# A nanobody interface with a DUF3168 protein

The target was a DUF3168 domain-containing protein from Micrococcales, and the sequence used may represent a single domain of it. The binder was a 118-residue nanobody (VHH), numbered sequentially rather than by an antibody scheme. All structures and binding effects described here were computed, and none was measured.

Target sequence: MIGDVELTTILCSEIGALEGRQWGGAGTYPESVVGVFYGRIESSPDRAVGVAVYDTADDARDYVRARRVQVRSRGARDDPAGADALADEHVPLLVGLSRHRGLLHVEWLSSARLGADDNGREERTDNFLITLDNEEAS

Starting nanobody: QVQLVESGGGLVQAGGSLRLSCAASRSDVIVGMMGWYRQAPGKQRELVADISSGGRTHYADSVKGRFTIARDNAKNTAYLQMNSLKPEDTAVYYCNAVIEDDGIEILWGQGTQVTVSS

Modelled complex:
């Protein structure tokens, strides 16, 4: 049965496969990439994406396992479209993960623009409902 | 403090085989998902294979049928058997593991070079 840590790691790996992005590696990410983070995004690189499971949305009516997932996007300094440009790439990617690695369905729920941070980097969140495979443990 | 220790890389002729190993330095920690990523010069790091603590495997399309990931949970070790190697498999291979001890810790190995000559 897929857990929250495994789910988060899968999503980080998928987002990190997009052109110009990086998931993992020794040391800090170079400023030339979009850094992908498990959970909280760090102060660098400027362009960053964080993935977090923030709620359980299981439905006992139909034995549905589901999780609410937030993806946070931070654009480059003084770039008003920076966060939106990142989300334009990874939102369709995630919605397209039907029947992928134990994810039965990914539904985009909503987005929120958080404005620029103290360094002029726009931030945006996108919220998803992800339905999971109920496979029993082997 | 937990570290990932990688081994098994090297130079091999096309069509040959190598077996990579990645061990957590302590056997008394809970290790969740483990995996292998690779990065060729001038290319983006890509997932090769991963395996859940329960044995669920996933492979990149480029390696399906040629590579096999396995793990020994008693030793907190993952193995990548690489068969029918091609020059395009040449890369630095990085082990990844999630440590689910006193919180969540994501570890990456230092990398091991695999070079496949034609």
């Amino acid at each position: 049965m897929i857990g929250d840590v495994e789910l988060t790691t899968i999503l980080c790996s998928e987002i990190g496969a997009l052109e110009g992005r990086q998931w993992g590696g020794a040391g800090t990410y170079p400023e030339s990439v979009v850094g992908v983070f498990y959970g909280r995004i760090e102060s660098s690189p400027d362009r960053a994406v964080g993935v977090a499971v923030y709620d359980t949305a299981d439905d006992a009516r139909d034995y549905v396992r589901a999780r609410r997932v937030q993806v946070r996007s931070r654009g480059a300094r003084d770039d008003p479209a920076g966060a939106d440009a990142l989300a334009d790439e990874h939102v369709p990617l995630l919605v397209g993960l039907s029947r992928h690695r134990g994810l039965l369905h990914v539904e985009w729920l909503s987005s929120a623009r958080l404005g620029a941070d103290d360094n002029g980097r726009e931030e945006r969140t996108d919220n998803f409902l992800i339905t999971l495979d109920n496979e029993e443990a082997s | 403090q937990v570290q990932l220790v990688e081994s098994g890389g090297g130079l091999v002729q096309a069509g040959g085989s190598l077996r990579l190993s990645c061990a957590a330095s302590r056997s008394d920690v809970i290790v969740g998902m483990m995996g292998w990523y690779r990065q060729a010069p001038g290319k983006q790091r890509e997932l090769v294979a991963d395996i859940s603590s329960g044995g669920r495997t996933h492979y990149a399309d480029s390696v399906k049928g040629r590579f096999t990931i396995a793990r020994d949970n008693a030793k907190n070790t993952a193995y990548l058997q690489m068969n029918s190697l091609k020059p395009e498999d040449t890369a630095v291979y990085y082990c990844n593991a999630v440590i689910e001890d006193d919180g969540i810790e994501i570890l990456w190995g230092q990398g091991t070079q695999v070079t496949v000559s034609s």

The site on the target comprised a helical surface bearing V5, E6, T9 and S13, a loop running from L18 to A26, the strand residue Y38, and a second loop carrying H100 and R101. In the starting model, the nanobody's CDR2 formed salt bridges with E6 and R101, CDR1 lay against the helix, and CDR3 covered V5, W23 and Y38. Framework residues Y37, Q44 and W108 engaged the loop around the target's W23.

All mutations were made in the nanobody. Each mutant was built on, and compared with, the best design up to that point, termed the baseline.

## The helix and the R101 loop

G32H placed a histidine in CDR1, where glycine had made no persistent contact with the target. Predicted binding of this mutant surpassed that of the baseline. H32 rested against the target's V5, and the nanobody's Q44 gained a hydrogen bond to the backbone of target G20. The imidazole ring probably covered nonpolar surface that glycine could not reach. G32H was carried forward.

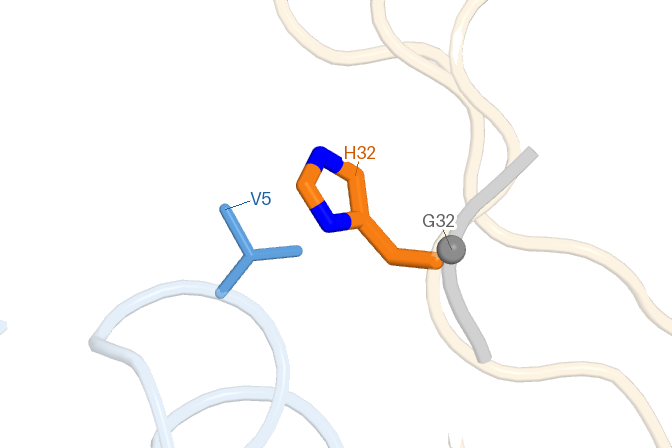
G32H beside target V5, with the old side chain in gray, the new one in orange and target residues in blue. The close-ups each come from a single predicted structure, whose polar contacts are dashed; the text goes by what most predictions agree on, which may be fewer bonds.

D50N replaced the CDR2 aspartate that formed a salt bridge with the target's R101. Binding was expected to decrease sharply, and the baseline was kept. The mutant could not be placed reliably on the target. Asparagine has nearly the shape of aspartate but no charge, which suggested that the ionic pairing mattered.

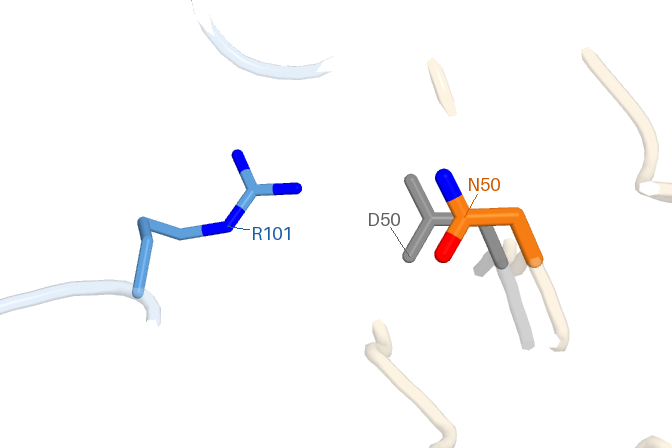
D50N shown with target R101.

H58Y+V98I+D102G altered a CDR2 histidine lying against target R101, a CDR3 valine touching target V5 and T9, and a CDR3 aspartate with no stable partner. Introducing these mutations was predicted to raise binding. Y58 reached H100 as well as R101, I98 retained both helix contacts, and the nanobody's G102 made none. A broader ring and a larger aliphatic group may have filled the interface better, although their contributions could not be separated. All three entered the baseline.

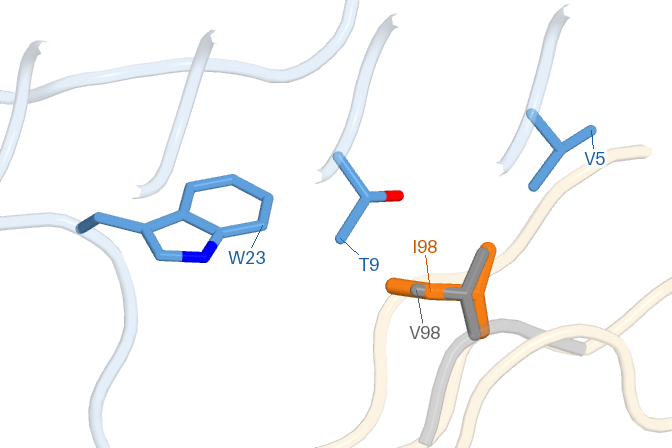
V98I with target V5, T9 and W23.

## The CDR1 and CDR3 surfaces

I30R+I98V+I106A changed a CDR1 residue without lasting contacts and shortened two CDR3 isoleucines, I98 against target V5 and T9 and I106 against target W23 and Y38. The prediction was that binding would weaken greatly, so the set was discarded. The nanobody shifted, R30 found no partner, V98 lost V5, and A106 lost Y38 while keeping W23 and forming a backbone hydrogen bond with target G25. The nanobody's Y37 also parted from W23, and its Q44 from G16. Removing nonpolar bulk at two sites plausibly unseated the interface.

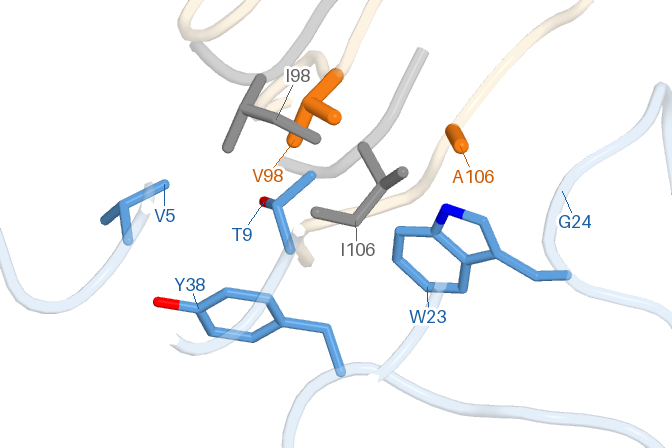
I98V and I106A with target V5, T9, W23, G24 and Y38.

V29I enlarged a CDR1 residue that had no regular contact with the target. Modelled binding resembled that of the baseline, and the mutation was not adopted. I29 likewise touched nothing consistently, so its extra carbon presumably had no target surface to bury.

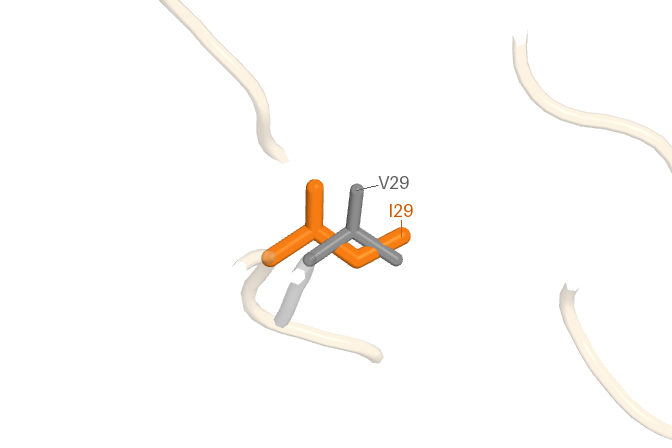
V29I, with no target residue near enough to be drawn.

## The region around E6

R56W replaced the CDR2 arginine that lay against target I2 and formed a salt bridge with E6. Binding was expected to fall far below that of the baseline, which was retained. No dependable binding mode emerged. Tryptophan could not supply the positive charge, and its rigid ring may also have fitted poorly.

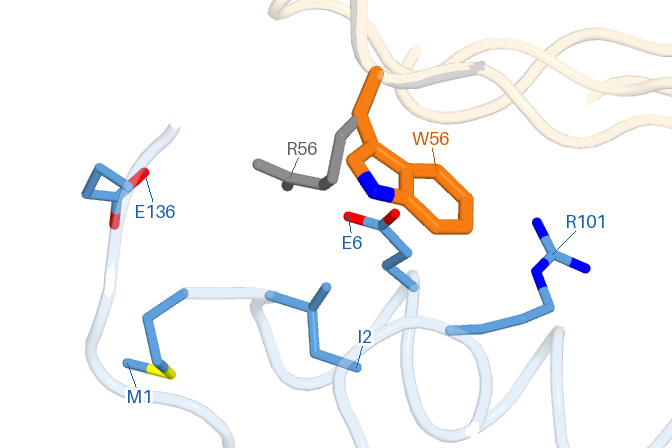
R56W laid onto the earlier design's pose, with target M1, I2, E6, R101 and E136.

M33H+D50K+S52T changed the CDR1 methionine resting on target E6, the aspartate paired with R101, and a CDR2 serine that grazed E6. Introducing the three was predicted to lower binding severely, and none was kept. The position of the nanobody became uncertain. Lysine would have set a positive charge opposite R101, a likely source of repulsion, but the other mutations may also have contributed.

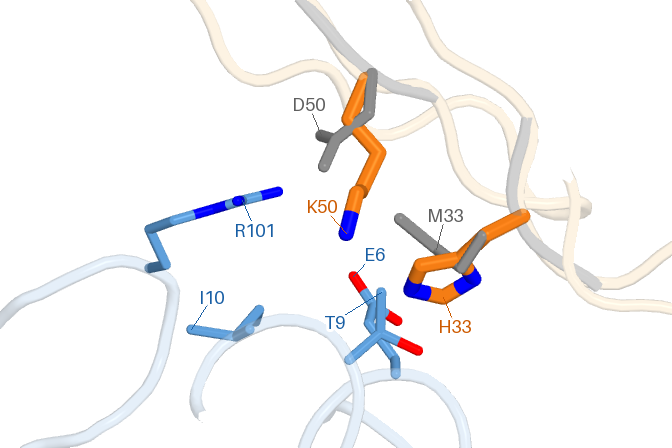
M33H and D50K laid onto the earlier design's pose, with target E6, T9, I10 and R101.

R56K exchanged the arginine contacting target I2 and E6 for another basic residue. The model indicated weaker binding, and arginine was retained. K56 lost both contacts and only brushed the target's G102. Positive charge alone thus appeared insufficient, perhaps because lysine lacks the reach and the multiple hydrogen-bond donors of the guanidinium group.

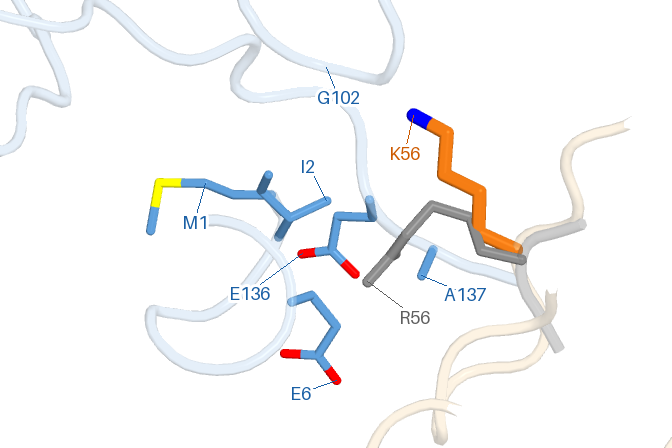
R56K with target M1, I2, E6, G102, E136 and A137.

R56D reversed the charge of the same partner of I2 and E6. Predicted binding trailed that of the baseline by a wide margin, and the mutant was set aside. The nanobody moved, and D56 hydrogen-bonded to the backbone of target M1 instead. A short acidic side chain could not pair with E6 and may have been repelled by it.

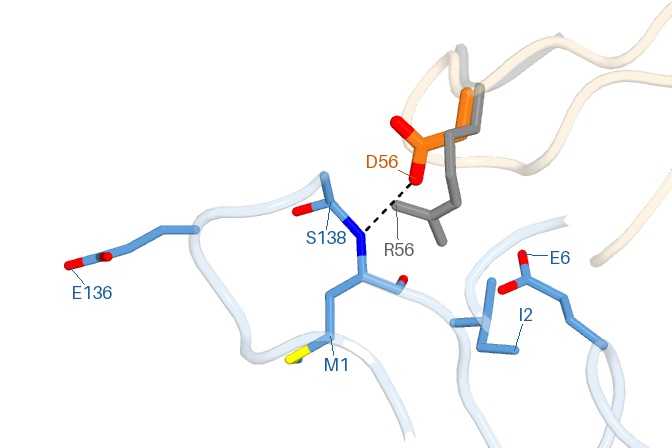
R56D with target M1, I2, E6, E136 and S138.

## The V5 patch and the CDR2 face

I98V+E105L shortened the isoleucine on target V5 and T9 and replaced a CDR3 glutamate that had no consistent partner. Binding was expected to decrease, so the baseline stood. V98 still touched both residues, and L105 stayed out of contact. The contacts did not explain the loss, which could have reflected a looser fit at position 98 or an exposed leucine at 105.

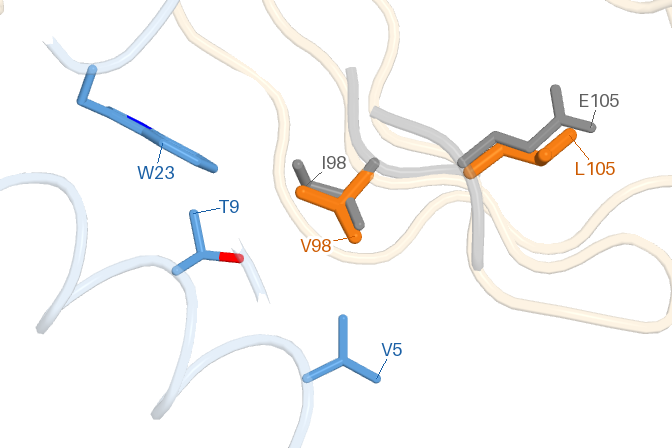
I98V and E105L with target V5, T9 and W23.

D50Q substituted a longer, neutral amide for the aspartate bridging to target R101. Introducing it was predicted to reduce binding greatly, and it was not carried forward. The complex could not be modelled with confidence. As with asparagine, hydrogen-bonding capacity apparently did not compensate for the missing charge.

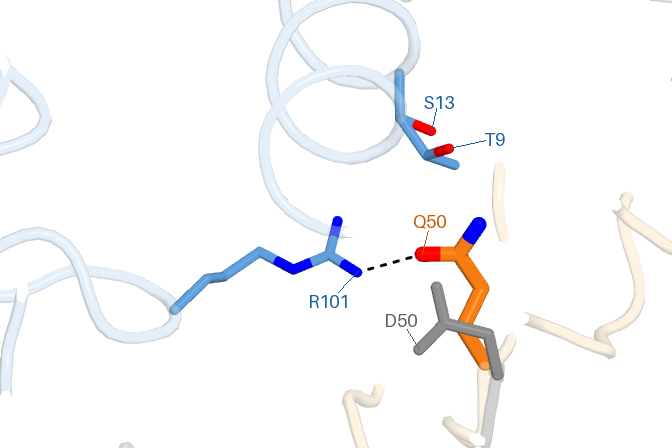
D50Q with target T9, S13 and R101.

D50E+Y58I lengthened the acidic partner of target R101 and removed the ring lying against H100 and R101. The calculations pointed to much weaker binding, and both mutations were dropped. Again there was no reliable placement. Since the charge was preserved, glutamate may have been too long, isoleucine may have been a poor substitute for the ring, or both.

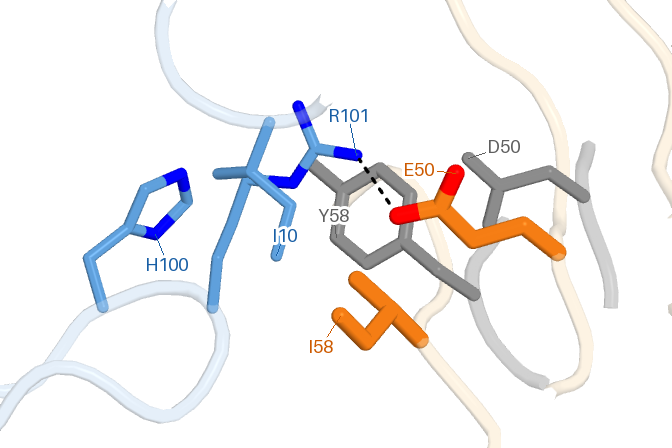
D50E and Y58I with target I10, H100 and R101.

## Packing across the site

S52T+I106L added a methyl group to the serine grazing target E6 and moved the branch point of the residue touching W23 and Y38. Modelled binding fell well short of the baseline, which remained in place. T52 settled against E6, while L106 kept W23 but exchanged Y38 for G24. The nanobody's M33 gained target I10 and its S53 hydrogen-bonded to E6, but Q44 lost its bonds to the backbone of G16, L18 and R21. The gains on the helix seemingly did not offset these losses, though neither mutation was tested alone.

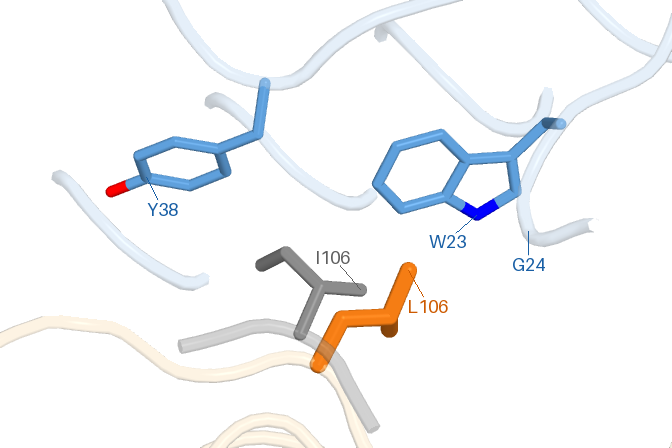
I106L with target W23, G24 and Y38.

Y58W enlarged the aromatic residue against target H100 and R101. Binding was expected to drop steeply, and tyrosine was kept. The model gave no trustworthy arrangement of the complex. Because both histidine and tyrosine had been accommodated, the fused indole ring was probably too large.

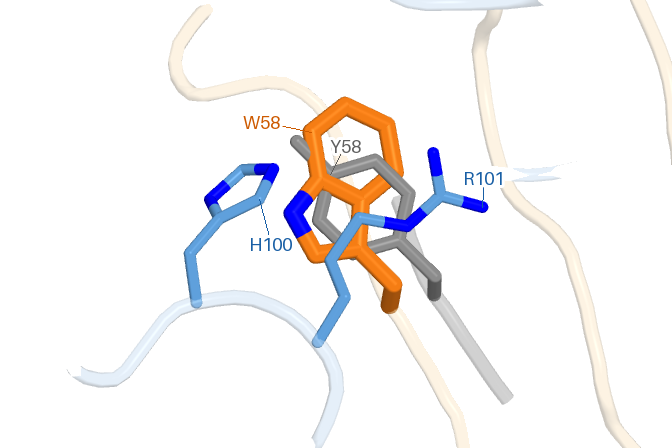
Y58W with target H100 and R101.

V31I+M33F+I98V changed a CDR1 valine without stable contacts, the methionine on target E6, and the isoleucine on V5 and T9. Introducing this combination was predicted to lower binding substantially, and it was rejected. The nanobody's placement was again unresolved. A rigid phenyl ring may have suited the helix less well than flexible methionine, but no single mutation could be held responsible.

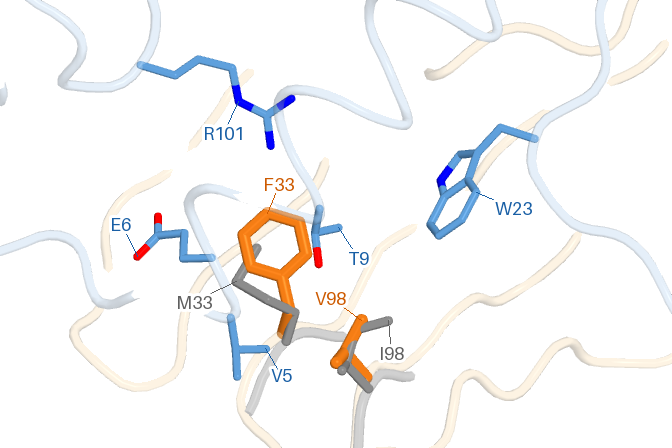
M33F and I98V with target V5, E6, T9, W23 and R101.

E105Q+I106V neutralized the unpaired CDR3 glutamate and shortened the isoleucine against target W23 and Y38. The prediction was for stronger binding, and the pair was adopted. V106 preserved both aromatic contacts, Q105 made none, and the nanobody's I98 lost touch with target T9. These contacts did not account for the gain. Valine's retained β-branch or the removal of a negative charge may have helped.

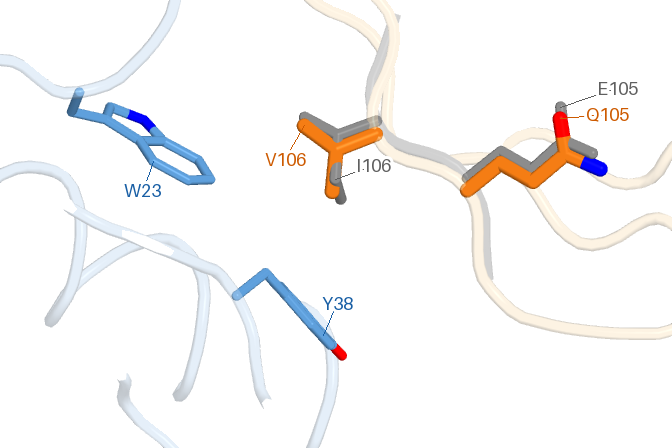
E105Q and I106V with target W23 and Y38.

## The resulting interface

The best design overall carried G32H+H58Y+V98I+D102G+E105Q+I106V. It was predicted to bind far better than the starting nanobody, and its interface was modelled with confidence.

Final nanobody: QVQLVESGGGLVQAGGSLRLSCAASRSDVIVHMMGWYRQAPGKQRELVADISSGGRTYYADSVKGRFTIARDNAKNTAYLQMNSLKPEDTAVYYCNAIIEDGGIQVLWGQGTQVTVSS

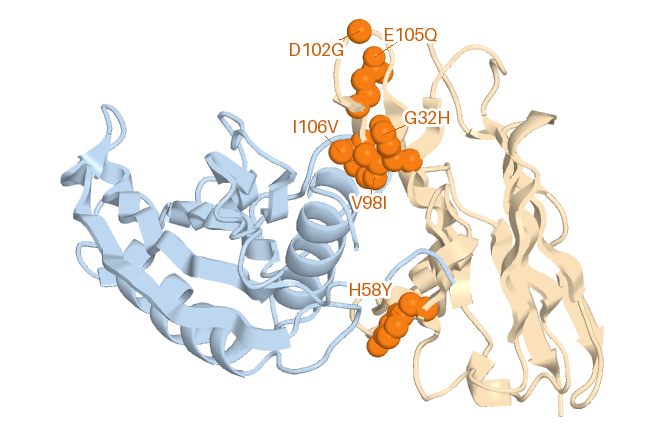
The final complex, with the target in pale blue, the nanobody in pale orange and side chains that differ from the start as orange spheres.

The predictions favored two specific charge pairs, with nanobody D50 opposite target R101 and nanobody R56 opposite target E6. Neutral amides at position 50 were strongly disfavored, and even lysine did not replace arginine at 56. Beside H100 and R101, position 58 was best served by a single aromatic ring, with tyrosine in the best design and tryptophan to be avoided.

Along the target helix, the favored designs covered V5 with H32 and I98 and kept M33 against E6 and T9. Against W23 and Y38, they used a β-branched isoleucine or valine at position 106, with I104 also on Y38. Designs with alanine or leucine at 106, a return to valine at 98, or a ring at 33 all fared worse, although always alongside other mutations.

The framework completed the modelled interface, with Y37 bonded to target S13 and W23, Q44 and R45 bonded to the loop backbone, and W108 resting on W23, G24 and G25. These positions were never mutated, but two of the large predicted losses coincided with broken framework bonds. Overall, the predictions favored modest adjustments in packing that left these bonds and both salt bridges intact.